Sequential edits to a designed minibinder against a Streptomyces DUF2993 domain

The target is a DUF2993 domain-containing protein from Streptomyces, or one domain of it; DUF marks a domain of unknown function. The binder is a minibinder of 85 residues. Structures and effects on binding alike are computed, not measured by experiment.

Target sequence: MAALLLLAAGADAFTAHRVEDSMAEDFKEAQSLPGEPSVTVHGRPVLTQLARGRLERVELTAHDVPAGEGGRRVPVSTLHVELADVERGGADKAHAGSAKAEAQVSWADLSRGLGIRVGPGRPGADGRPRVTATTRLPLLGEVSVSAEVAASGPRSIAFRSPEVTSGSLPGAAEGLLSGALERGLTLDGIPEGLALDRVRTTDEGLTSELSGEDVTFRRSGRG

Starting binder sequence: MKEELKERMKEIVEKNKEKLKKIGAYDEFLDDIEADLEEDEDVYDEFENDENLSEENKEFYINTQLKLILAFIRIIIKLAEEEEQ

The two are predicted to dock like this:
């Protein structure tokens, strides 16, 4: 009795590991990651989940997700994804009943993507997150502008409602720094089917929260 | 990158030289450009040596800074002209 239970548990653990490795390789290839992501398949036994054709909960963590080509794309320093009710959706596709993700962008990378120095700002009176853009201008010295940061599309972040917070900036010049922020940014490396819900600031940078329902994503062509 | 920014910012200032001299800002503007770039020299060196940043990211940063300076020049000239009226 005890020996059979240990063999079953060992077979289940081996299977979970194989599934985790396969999913990590698929994600690395699909998103062109520099390194292999960490994947965890939750729930035991995994063998019964596979027999039913559905994994209940899968977590994935990737680091250093590169920017796509172009100067307005921003790399993601850490991407964490949770998938629920993952099943095969077709020959080379998989389906998740739901997905959630967090994507972190450092202040340094954000600044480089915007072309001006950006860091955290004080939240507005309504509690909405804000960033501070800072530059030095001839004749005026250092000037700072606060702006609201928010999701503006499935992969887009916008900056709104700029306010001068430091320095002497004439009223006609308030649009100067807001013009540099006006185009926003595009996040790269986000799996298809996920869309931005909200953005918040942290000491390290921006954290973007994403979600999707009935998400379909591509598996490796090998299976 | 600092030297490219300096040279290109000076070109922008020279194209607006007569208007900047008219409002008395030309010499100070040039001096401040140099001082501001020197203050951030370590930032530009770090940026230039970062192997993880694409040449497109670096070019975008430079162009954004140049657009900022040009827009600022146009604003201060416009404000000075409005005060004359």
């Amino acid at each position: 009795m005890a020996a059979l239970l240990l063999l079953a548990a060992g077979a289940d653990a081996f299977t979970a590991h194989r599934v985790e490795d396969s999913m990590a390789e698929d994600f690395k290839e699909a998103q062109s990651l520099p390194g292999e992501p960490s994947v965890t398949v939750h729930g035991r036994p995994v063998l019964t989940q596979l027999a039913r054709g559905r994994l209940e909960r899968v977590e994935l963590t990737a680091h250093d997700v590169p920017a796509g080509e172009g100067g307005r794309r921003v790399p993601v320093s850490t991407l964490h994804v949770e998938l629920a009710d993952v099943e095969r959706g077709g020959a080379d596709k998989a389906h998740a009943g739901s997905a959630k993700a967090e994507a972190q962008v450092s202040w340094a990378d954000l600044s480089r993507g915007l072309g001006i120095r950006v860091g955290p700002g004080r939240p507005g009176a309504d509690g909405r997150p804000r960033v501070t853009a800072t530059t030095r201008l001839p004749l005026l010295g250092e000037v700072s502008v606060s702006a609201e940061v928010a999701a503006s599309g499935p992969r887009s972040i916008a900056f709104r409602s700029p306010e001068v917070t430091s320095g002497s900036l004439p009223g006609a010049a308030e649009g100067l720094l807001s013009g540099a922020l006006e185009r926003g940014l595009t996040l790269d490396g986000i799996p298809e089917g996920l869309a931005l819900d909200r953005v918040r600031t942290t000491d390290e940078g921006l954290t973007s929260e994403l979600s999707g329902e009935d998400v379909t994503f591509r598996r490796s062509g090998r299976g | 990158m600092k030297e490219e920014l300096k040279e290109r910012m000076k070109e922008i200032v020279e194209k607006n030289k007569e208007k900047l001299k008219k409002i008395g800002a030309y010499d100070e503007f040039l001096d401040d450009i140099e001082a501001d770039l020197e203050e951030d020299e370590d930032v530009y060196d770090e940026f230039e040596n970062d192997e993880n940043l694409s040449e497109e990211n670096k070019e975008f940063y430079i162009n954004t800074q140049l657009k900022l300076i040009l827009a600022f020049i146009r604003i201060i000239i416009k404000l000075a002209e409005e005060e004359e009226q």

The target site has two characters. One part is greasy: L137, P138, L139 and L140 on and beside a strand, with A172, L176 and A180 on a helix. The other is polar and rich in arginine: R72 and R73 in a loop that also holds G70 and G71, R112 near a helix end beside G115, R136 on a strand, and R183. The binder meets this surface with its second and third helices and the loop between them. In the starting design, binder residues F29, I69, F72 and I75 cover the greasy part, D40 and D50 form salt bridges with R136 and R112, and F47 and Y61 lie against R112. Each design below is compared with the running best, which is at first the starting design.

1. Consider D40W with L68V. In the starting design, D40 on helix 2 forms a salt bridge with target R136, and L68 on helix 3 packs against target L176. The pair is predicted to worsen binding by a large margin, and the starting design stays the running best. The model does not place this variant reliably, so its new contacts cannot be read. Swapping an acid for a neutral ring gives up the charge pairing with R136, which may contribute, but the two edits are not separated.

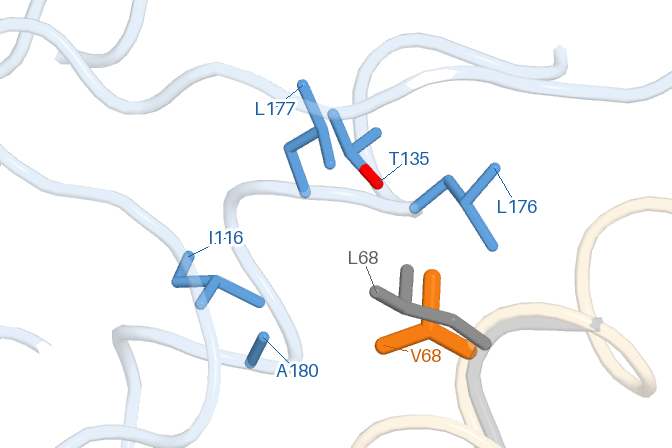
Close-up of L68V laid onto the earlier design's pose, with the old side chain in gray, the new one in orange and target residues I116, T135, L176, L177 and A180 in blue. Throughout, dashed lines are the polar contacts of just the one model drawn; the text counts only contacts that most of the models share.

2. The L68F and I75G variant changes two helix 3 residues that face the target's helix: L68 packs on L176, and I75 on A172, A173 and L176. It is not kept; it is predicted to bind the target worse. F68 reaches further than leucine, touching I116, L176, L177 and A180, while G75 makes no steady contact. F72 also loses its contact with L176. A likely reason is that glycine, having no side chain, leaves the greasy surface by I75 uncovered.

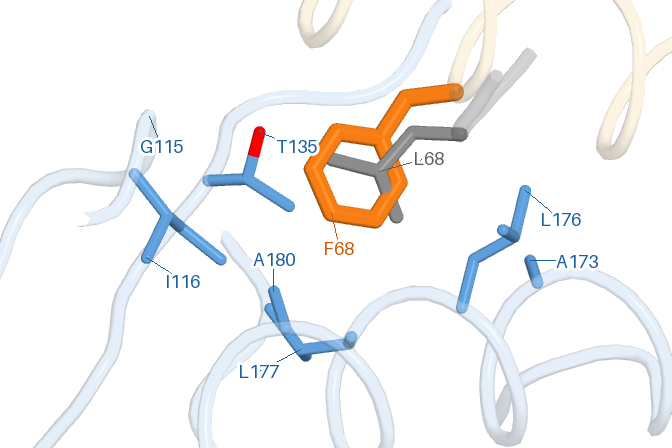
Close-up of L68F, with target residues including I116, A173, L176, L177 and A180.

3. Computed next is Y61D with L68F, again vs. the starting design. Y61, on helix 3, packs on R112 and G115; L68 packs on L176. The predicted outcome is strongly negative for binding, and the running best is unchanged. No trustworthy placement emerges for the variant, so the contacts offer no explanation, and the effect cannot be assigned to either edit.

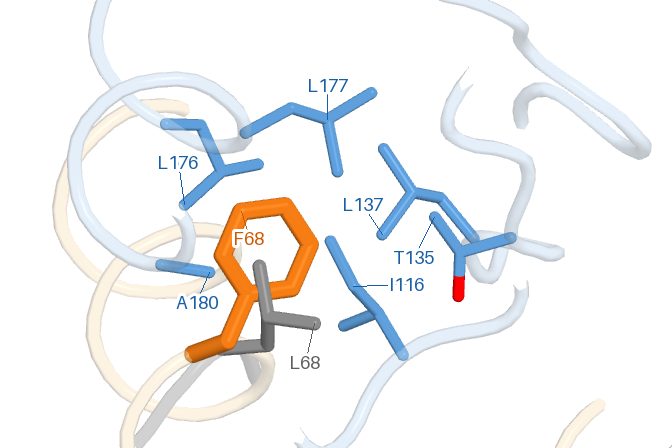
Close-up of L68F laid onto the earlier design's pose, with target residues including I116, L137, L176, L177 and A180.

4. Consider F60Y, L68I and F72W, all on helix 3. F60 packs on G71, R72, G113 and L114; L68 on L176; F72 on L137, P138, L140 and L176. Together they are predicted to improve binding, and this design becomes the running best. W72 packs on L137, L140, A173 and L176 and adds a hydrogen bond to the backbone of P138. Y60 now touches G71 and R183, and I68 only grazes its neighbors. Elsewhere, D36 gains a salt bridge with R136. Tryptophan's large ring, which can also hydrogen-bond, plausibly suits this greasy strand, though the three edits arrive together.

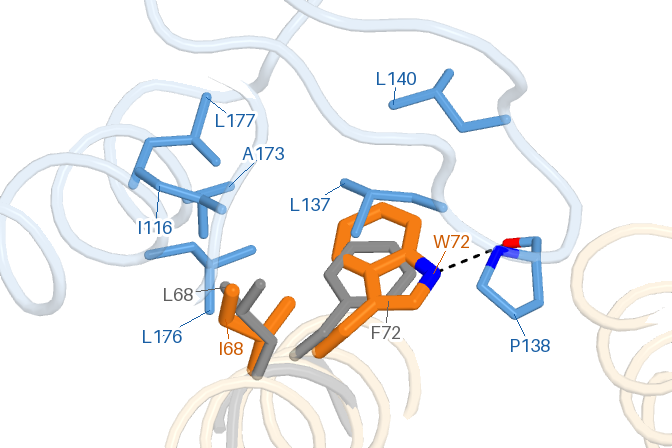
Close-up of F72W and L68I, with target residues including L137, P138, L140, A173 and L176.

5. The F29Y and L79I variant alters one residue on each of the two contacting helices: F29 packs on P138 and L139, and L79 on P170. It is dropped, with much worse binding predicted. The modelled pose is too uncertain to show what Y29 or I79 touches. Both edits are modest in size, and the contacts do not say why the pair fares so badly.

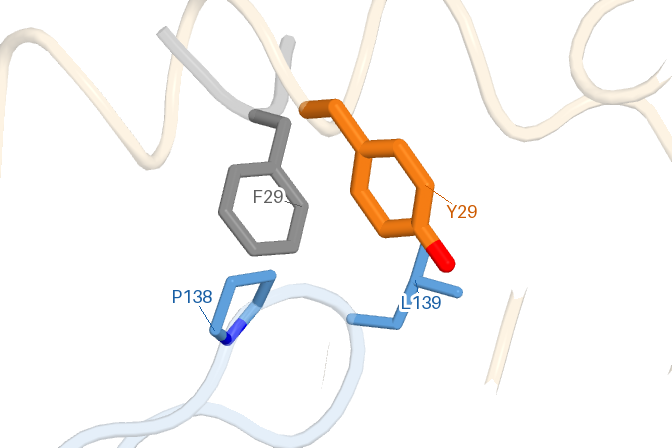
Close-up of F29Y, with target residues P138 and L139.

6. Computed vs. the running best, E39R with F47Y changes two helix 2 residues. E39 forms a salt bridge with R136, and F47 packs on R112. The outcome is predicted to be strongly negative for binding, so neither edit is carried forward. Y47 still packs on R112, but R39 now sits beside R136 with the same charge. The salt bridge from D40 to R136 is lost too, as is the hydrogen bond from Q65 to the backbone of G115. Repulsion between the two arginines is a likely contributor.

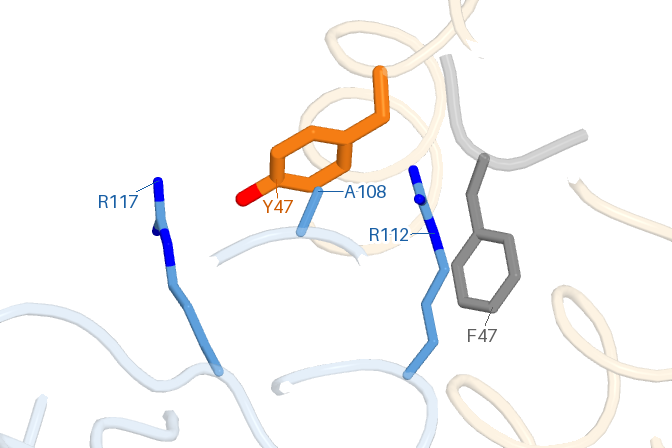
Close-up of F47Y, with the old binder laid onto the new pose and target residues A108, R112 and R117.

7. Consider Y60E and T64V, one helical turn apart on helix 3. Y60 packs on G71 and R183, and T64 on G115 and A180. The pair is predicted to improve binding, and it becomes the running best. E60 packs on G71 and R72 and forms a salt bridge with R72, while V64 keeps the same two neighbors as threonine. The salt bridge from D40 to R136 disappears. An acid beside arginine and a greasier side chain against A180 are both reasonable chemistry, but the result does not show which matters.

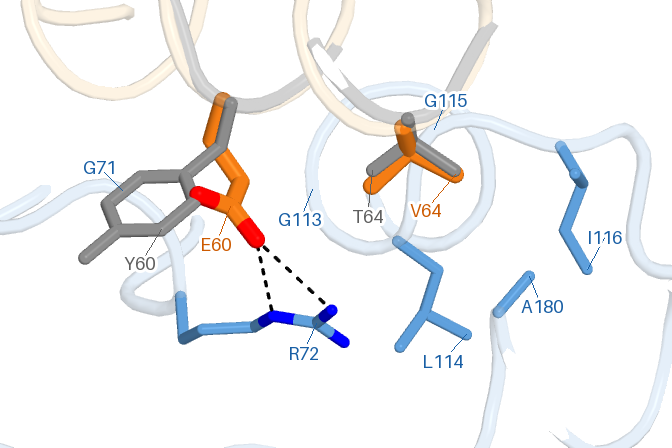
Close-up of Y60E and T64V, with target residues including G71, R72, G115 and A180.

8. The D32A and I75A variant trims a residue on each contacting helix. D32 packs on P138 and hydrogen-bonds to the backbone of L139; I75 packs on A172 and L176. It is set aside, with much worse binding predicted. A32 still touches P138 but cannot make the hydrogen bond, and A75 has no steady contact. A71 picks up some packing on L176. The likely cost is the lost hydrogen bond, the lost greasy contact, or both.

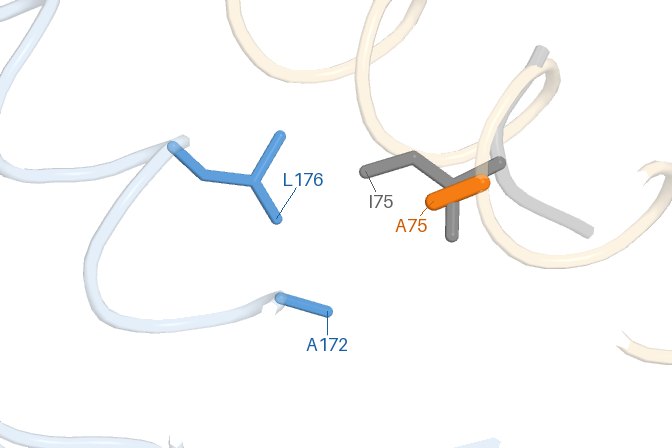
Close-up of I75A, with target residues A172 and L176.

9. Computed here is F47R with Y61W vs. the running best. Both original residues lie against R112, and Y61 also packs on G115. The prediction is strongly negative for binding, and the running best stands. R47 still packs on R112 and hydrogen-bonds to the backbone of S111 and R112. W61 packs on G115 and hydrogen-bonds to its backbone, but no longer covers R112. N52, in the binder's loop, loses its contacts with P66, A67 and P75. Placing an arginine against R112 brings like charges together, which may outweigh the new hydrogen bonds.

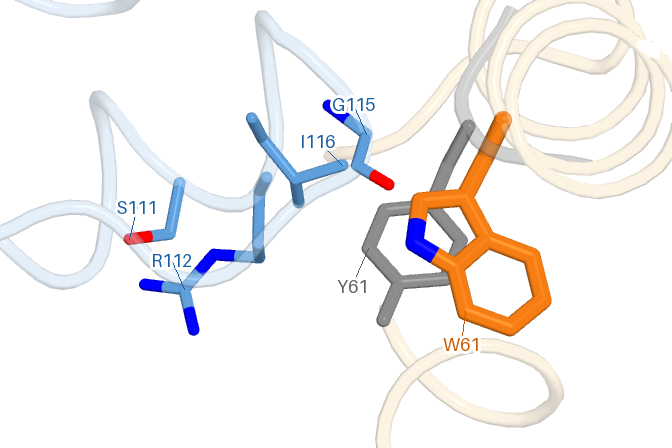
Close-up of Y61W, with target residues S111, R112, G115 and I116.

10. Consider D32E, E56K and Y61F. D32 packs on P138 and hydrogen-bonds to the backbone of L139, E56 packs on G70, and Y61 packs on R112 and G115. The trio is predicted to worsen binding by a wide margin and is not carried forward. As the predicted placement is unreliable, no new contacts can be described. The cause stays open, and none of the three edits can be singled out.

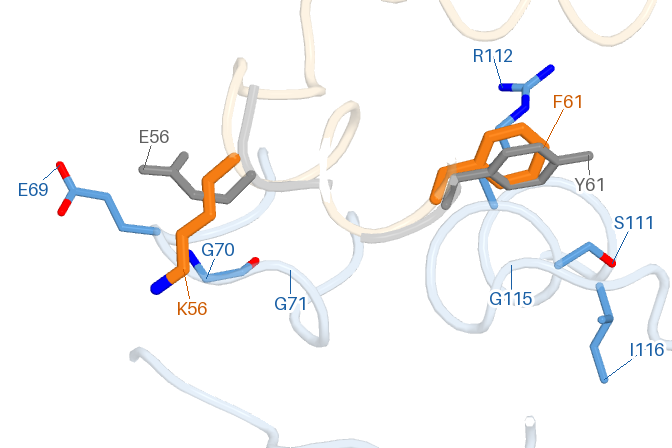
Close-up of Y61F and E56K laid onto the earlier design's pose, with target residues including E69, G70, R112 and G115.

11. The N52E and N57E variant puts acids at two asparagines near the target's glycine-containing loop. N52 packs on P66 and P75 and shares a backbone-to-backbone hydrogen bond with A67; N57 hydrogen-bonds to the backbone of G70, G71 and R73. It is not kept, since the target is predicted to be bound worse. E52 has no steady contact, and E57 only grazes A67, G70 and R73. D50 also loses its salt bridge with R112. The loss of these polar contacts is the likely reason.

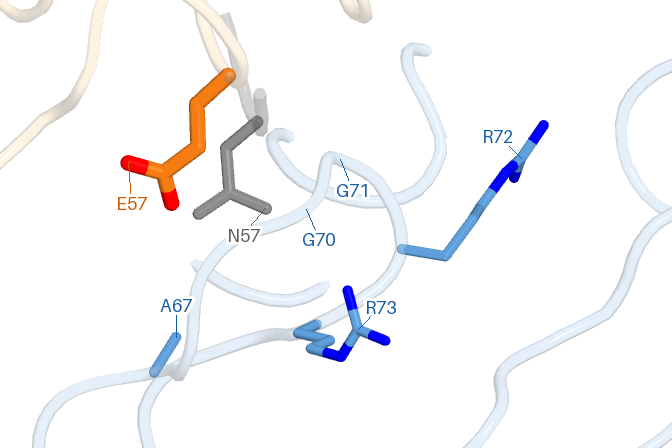
Close-up of N57E, with target residues A67, G70, G71, R72 and R73.

12. Computed F47M, L53I and V64L vs. the running best: three greasy residues exchanged for other greasy ones. F47 packs on R112, L53 on P75 and R112, and V64 on G115 and A180. The predicted outcome is strongly negative for binding, and all three are left behind. The whole binder shifts on the target. M47 still packs on R112, but I53 and L64 touch their surroundings only lightly, and the salt bridges from E39 to R136 and from D50 to R112 are gone. The changed shapes may fit less well, though no one edit can be blamed.

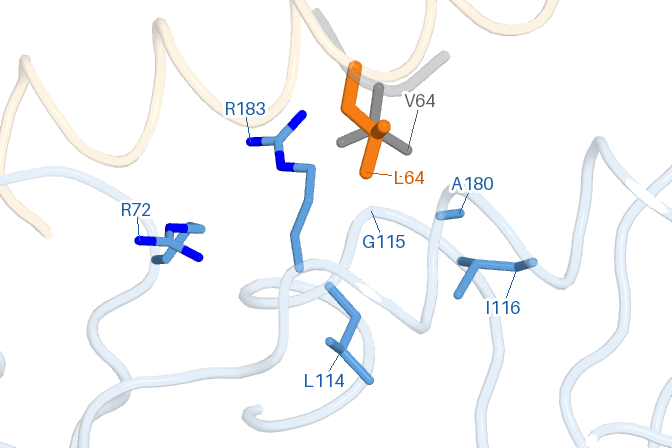
Close-up of V64L, with target residues including L114, G115, A180 and R183.

13. Consider D36R, E39R and E56D. D36 packs on R136, E39 forms a salt bridge with it, and E56 packs on G70. The set is predicted to worsen binding, and the running best remains. R36 hydrogen-bonds to T135 and to the backbone of R136. R39 finds a salt bridge with E142 but sits near R117, a like charge. D56 still packs on G70 and hydrogen-bonds to its backbone. D50 loses its salt bridge with R112. Two added positive charges probably suit this arginine-rich area poorly, despite the new contacts.

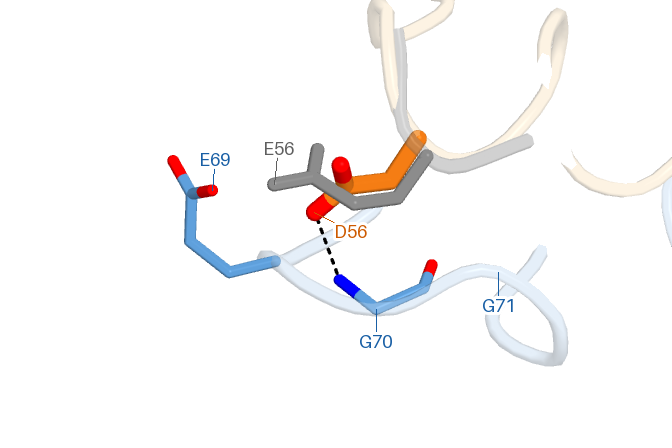
Close-up of E56D, with target residues E69, G70 and G71.

14. The L53M and V64S variant edits the loop and helix 3. L53 packs on P75 and R112; V64 packs on G115 and A180. It is dropped, with much worse binding predicted. M53 keeps both neighbors, whereas S64 keeps only G115. N57 also loses its hydrogen bond to the backbone of G71. Serine is smaller and more polar than valine, so poorer greasy packing at A180 is a plausible part of the cost.

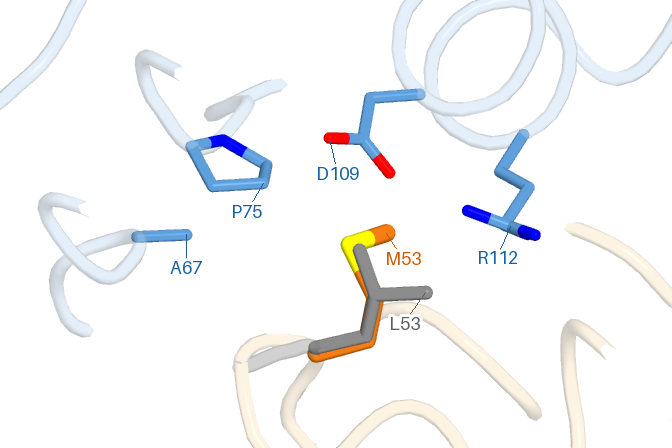
Close-up of L53M, with target residues A67, P75, D109 and R112.

15. Computed vs. the running best, E4K comes with W72E. E4, on helix 1, has no steady target contact. W72 packs on L137, L140, L169 and L176 and hydrogen-bonds to the backbone of P138. The outcome is predicted to be strongly negative for binding, and neither edit is retained. K4 also touches nothing, so W72E is the likelier cause. E72 hydrogen-bonds to the backbone of L139 and L140 but loses L169 and L176, and D32 loses its hydrogen bond to the backbone of L139. A charged side chain is a poor match for a surface made largely of leucines.

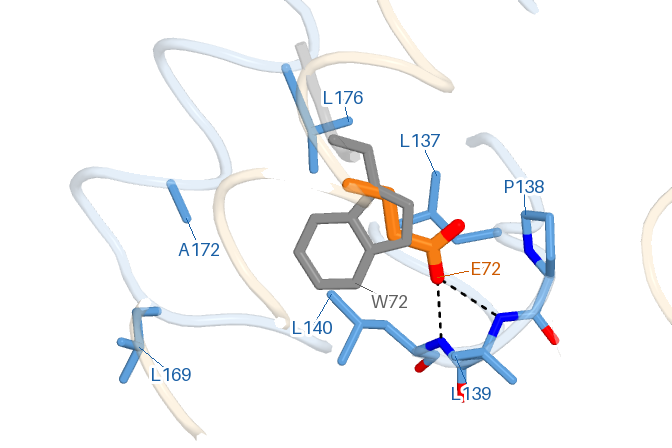
Close-up of W72E, with target residues including L137, P138, L140, L169 and L176.

16. Consider D36H, F47W and E56A. D36 packs on R136, F47 on R112, and E56 on G70. The three together are predicted to worsen binding, and the running best is unchanged. Each new residue packs on the same target residue as the old one, and W72 merely exchanges L169 for A173. The listed contacts therefore do not explain the loss. Two acids do disappear from a surface rich in arginine, which may matter.

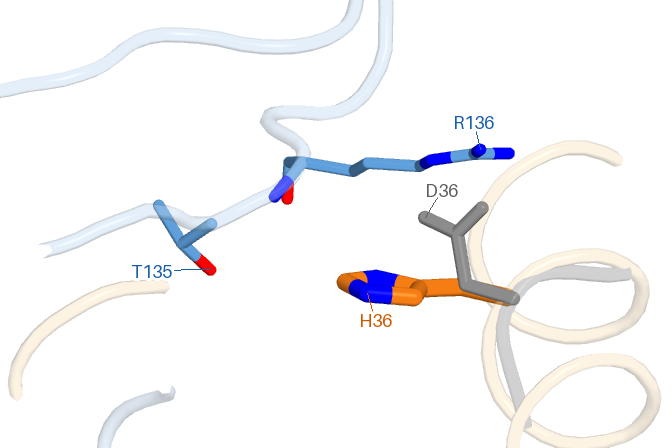
Close-up of D36H, with target residues T135 and R136.

17. The N52A and L53F variant edits neighboring loop residues. N52 packs on P66 and P75 and shares a backbone-to-backbone hydrogen bond with A67; L53 packs on P75 and R112. It is a keeper, predicted to bind the target better, and becomes the running best. A52 retains the backbone hydrogen bond and P75 but gives up P66. F53 keeps P75 and R112 and adds D109. N57 loses hydrogen bonds to the backbone of G71 and R73. The larger aromatic ring probably covers this patch more fully, though the share owed to N52A is unknown.

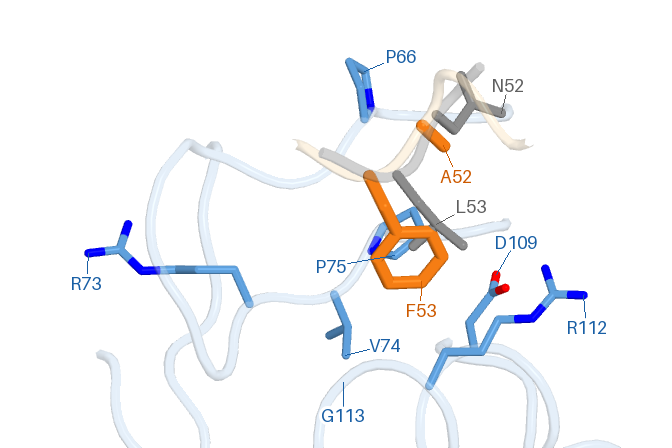
Close-up of L53F and N52A, with target residues including P66, P75, D109 and R112.

18. Computed E60Y with E83A vs. the running best completes the series. E60 packs on G71 and forms salt bridges with R72 and R183; E83, near the end of helix 3, has no steady target contact. The outcome is predicted to be flat for binding, so the running best is kept. Y60 packs on G71 and R72, and N57 gains hydrogen bonds to the backbone of G68 and G70. A83 touches nothing. Aromatic packing and new hydrogen bonds may roughly offset the lost salt bridges.

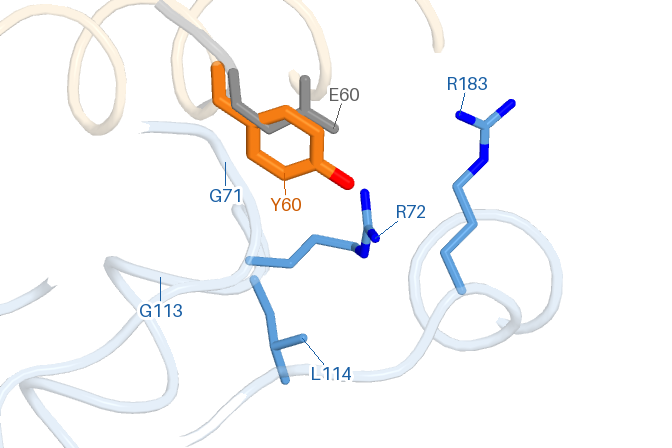
Close-up of E60Y, with target residues G71, R72, G113, L114 and R183.

The best design overall is the one carrying N52A and L53F on top of the earlier kept edits. Relative to the start it has A52, F53, E60, V64, I68 and W72, and its predicted binding is far better.

Final binder sequence: MKEELKERMKEIVEKNKEKLKKIGAYDEFLDDIEADLEEDEDVYDEFENDEAFSEENKEEYINVQLKIILAWIRIIIKLAEEEEQ

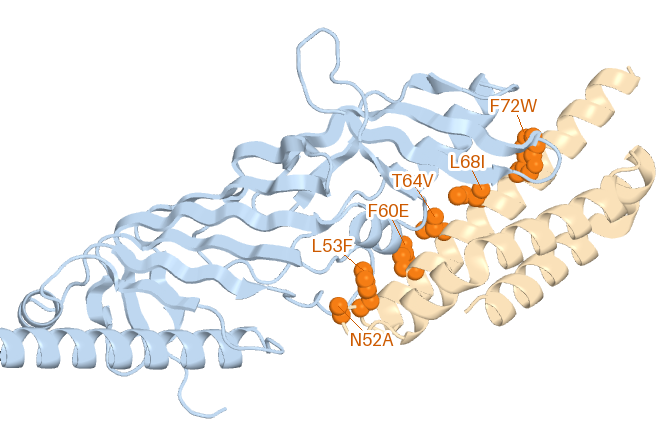
The whole final complex, with the target in pale blue, the binder in pale orange and the side chains that differ from the start as orange spheres.

What this target wants, as far as the predictions go, is a greasy ridge flanked by acids. Along helix 3, they favor a large aromatic at position 72 against L137, L140 and L176, with tryptophan the best seen and glutamate a poor choice. Position 75 appears to need a real greasy side chain such as isoleucine, since both glycine and alanine lose the contact in designs that fare worse. At position 64, valine is favored beside G115; leucine and serine appear only in losing combinations. Position 60 is tolerant, with glutamate and tyrosine nearly equal in the final setting.

Near R112, the predictions favor phenylalanine at 47 and 53 and tyrosine at 61. Every replacement tried at 47 and 61 falls in a losing design, but always alongside other edits, so the need for those exact residues is not proven. At 52, alanine is accepted and glutamate is not, again in combinations.

On helix 2, aspartate at 32 is worth keeping for its hydrogen bond to the backbone of L139, and acids at 36 and 39 suit R136. Arginine at 39 accompanies a loss both times it is tried. The broad advice is to avoid adding positive charge near the target's arginines, burying charge against its leucines, or trimming the greasy side chains that cover its helix.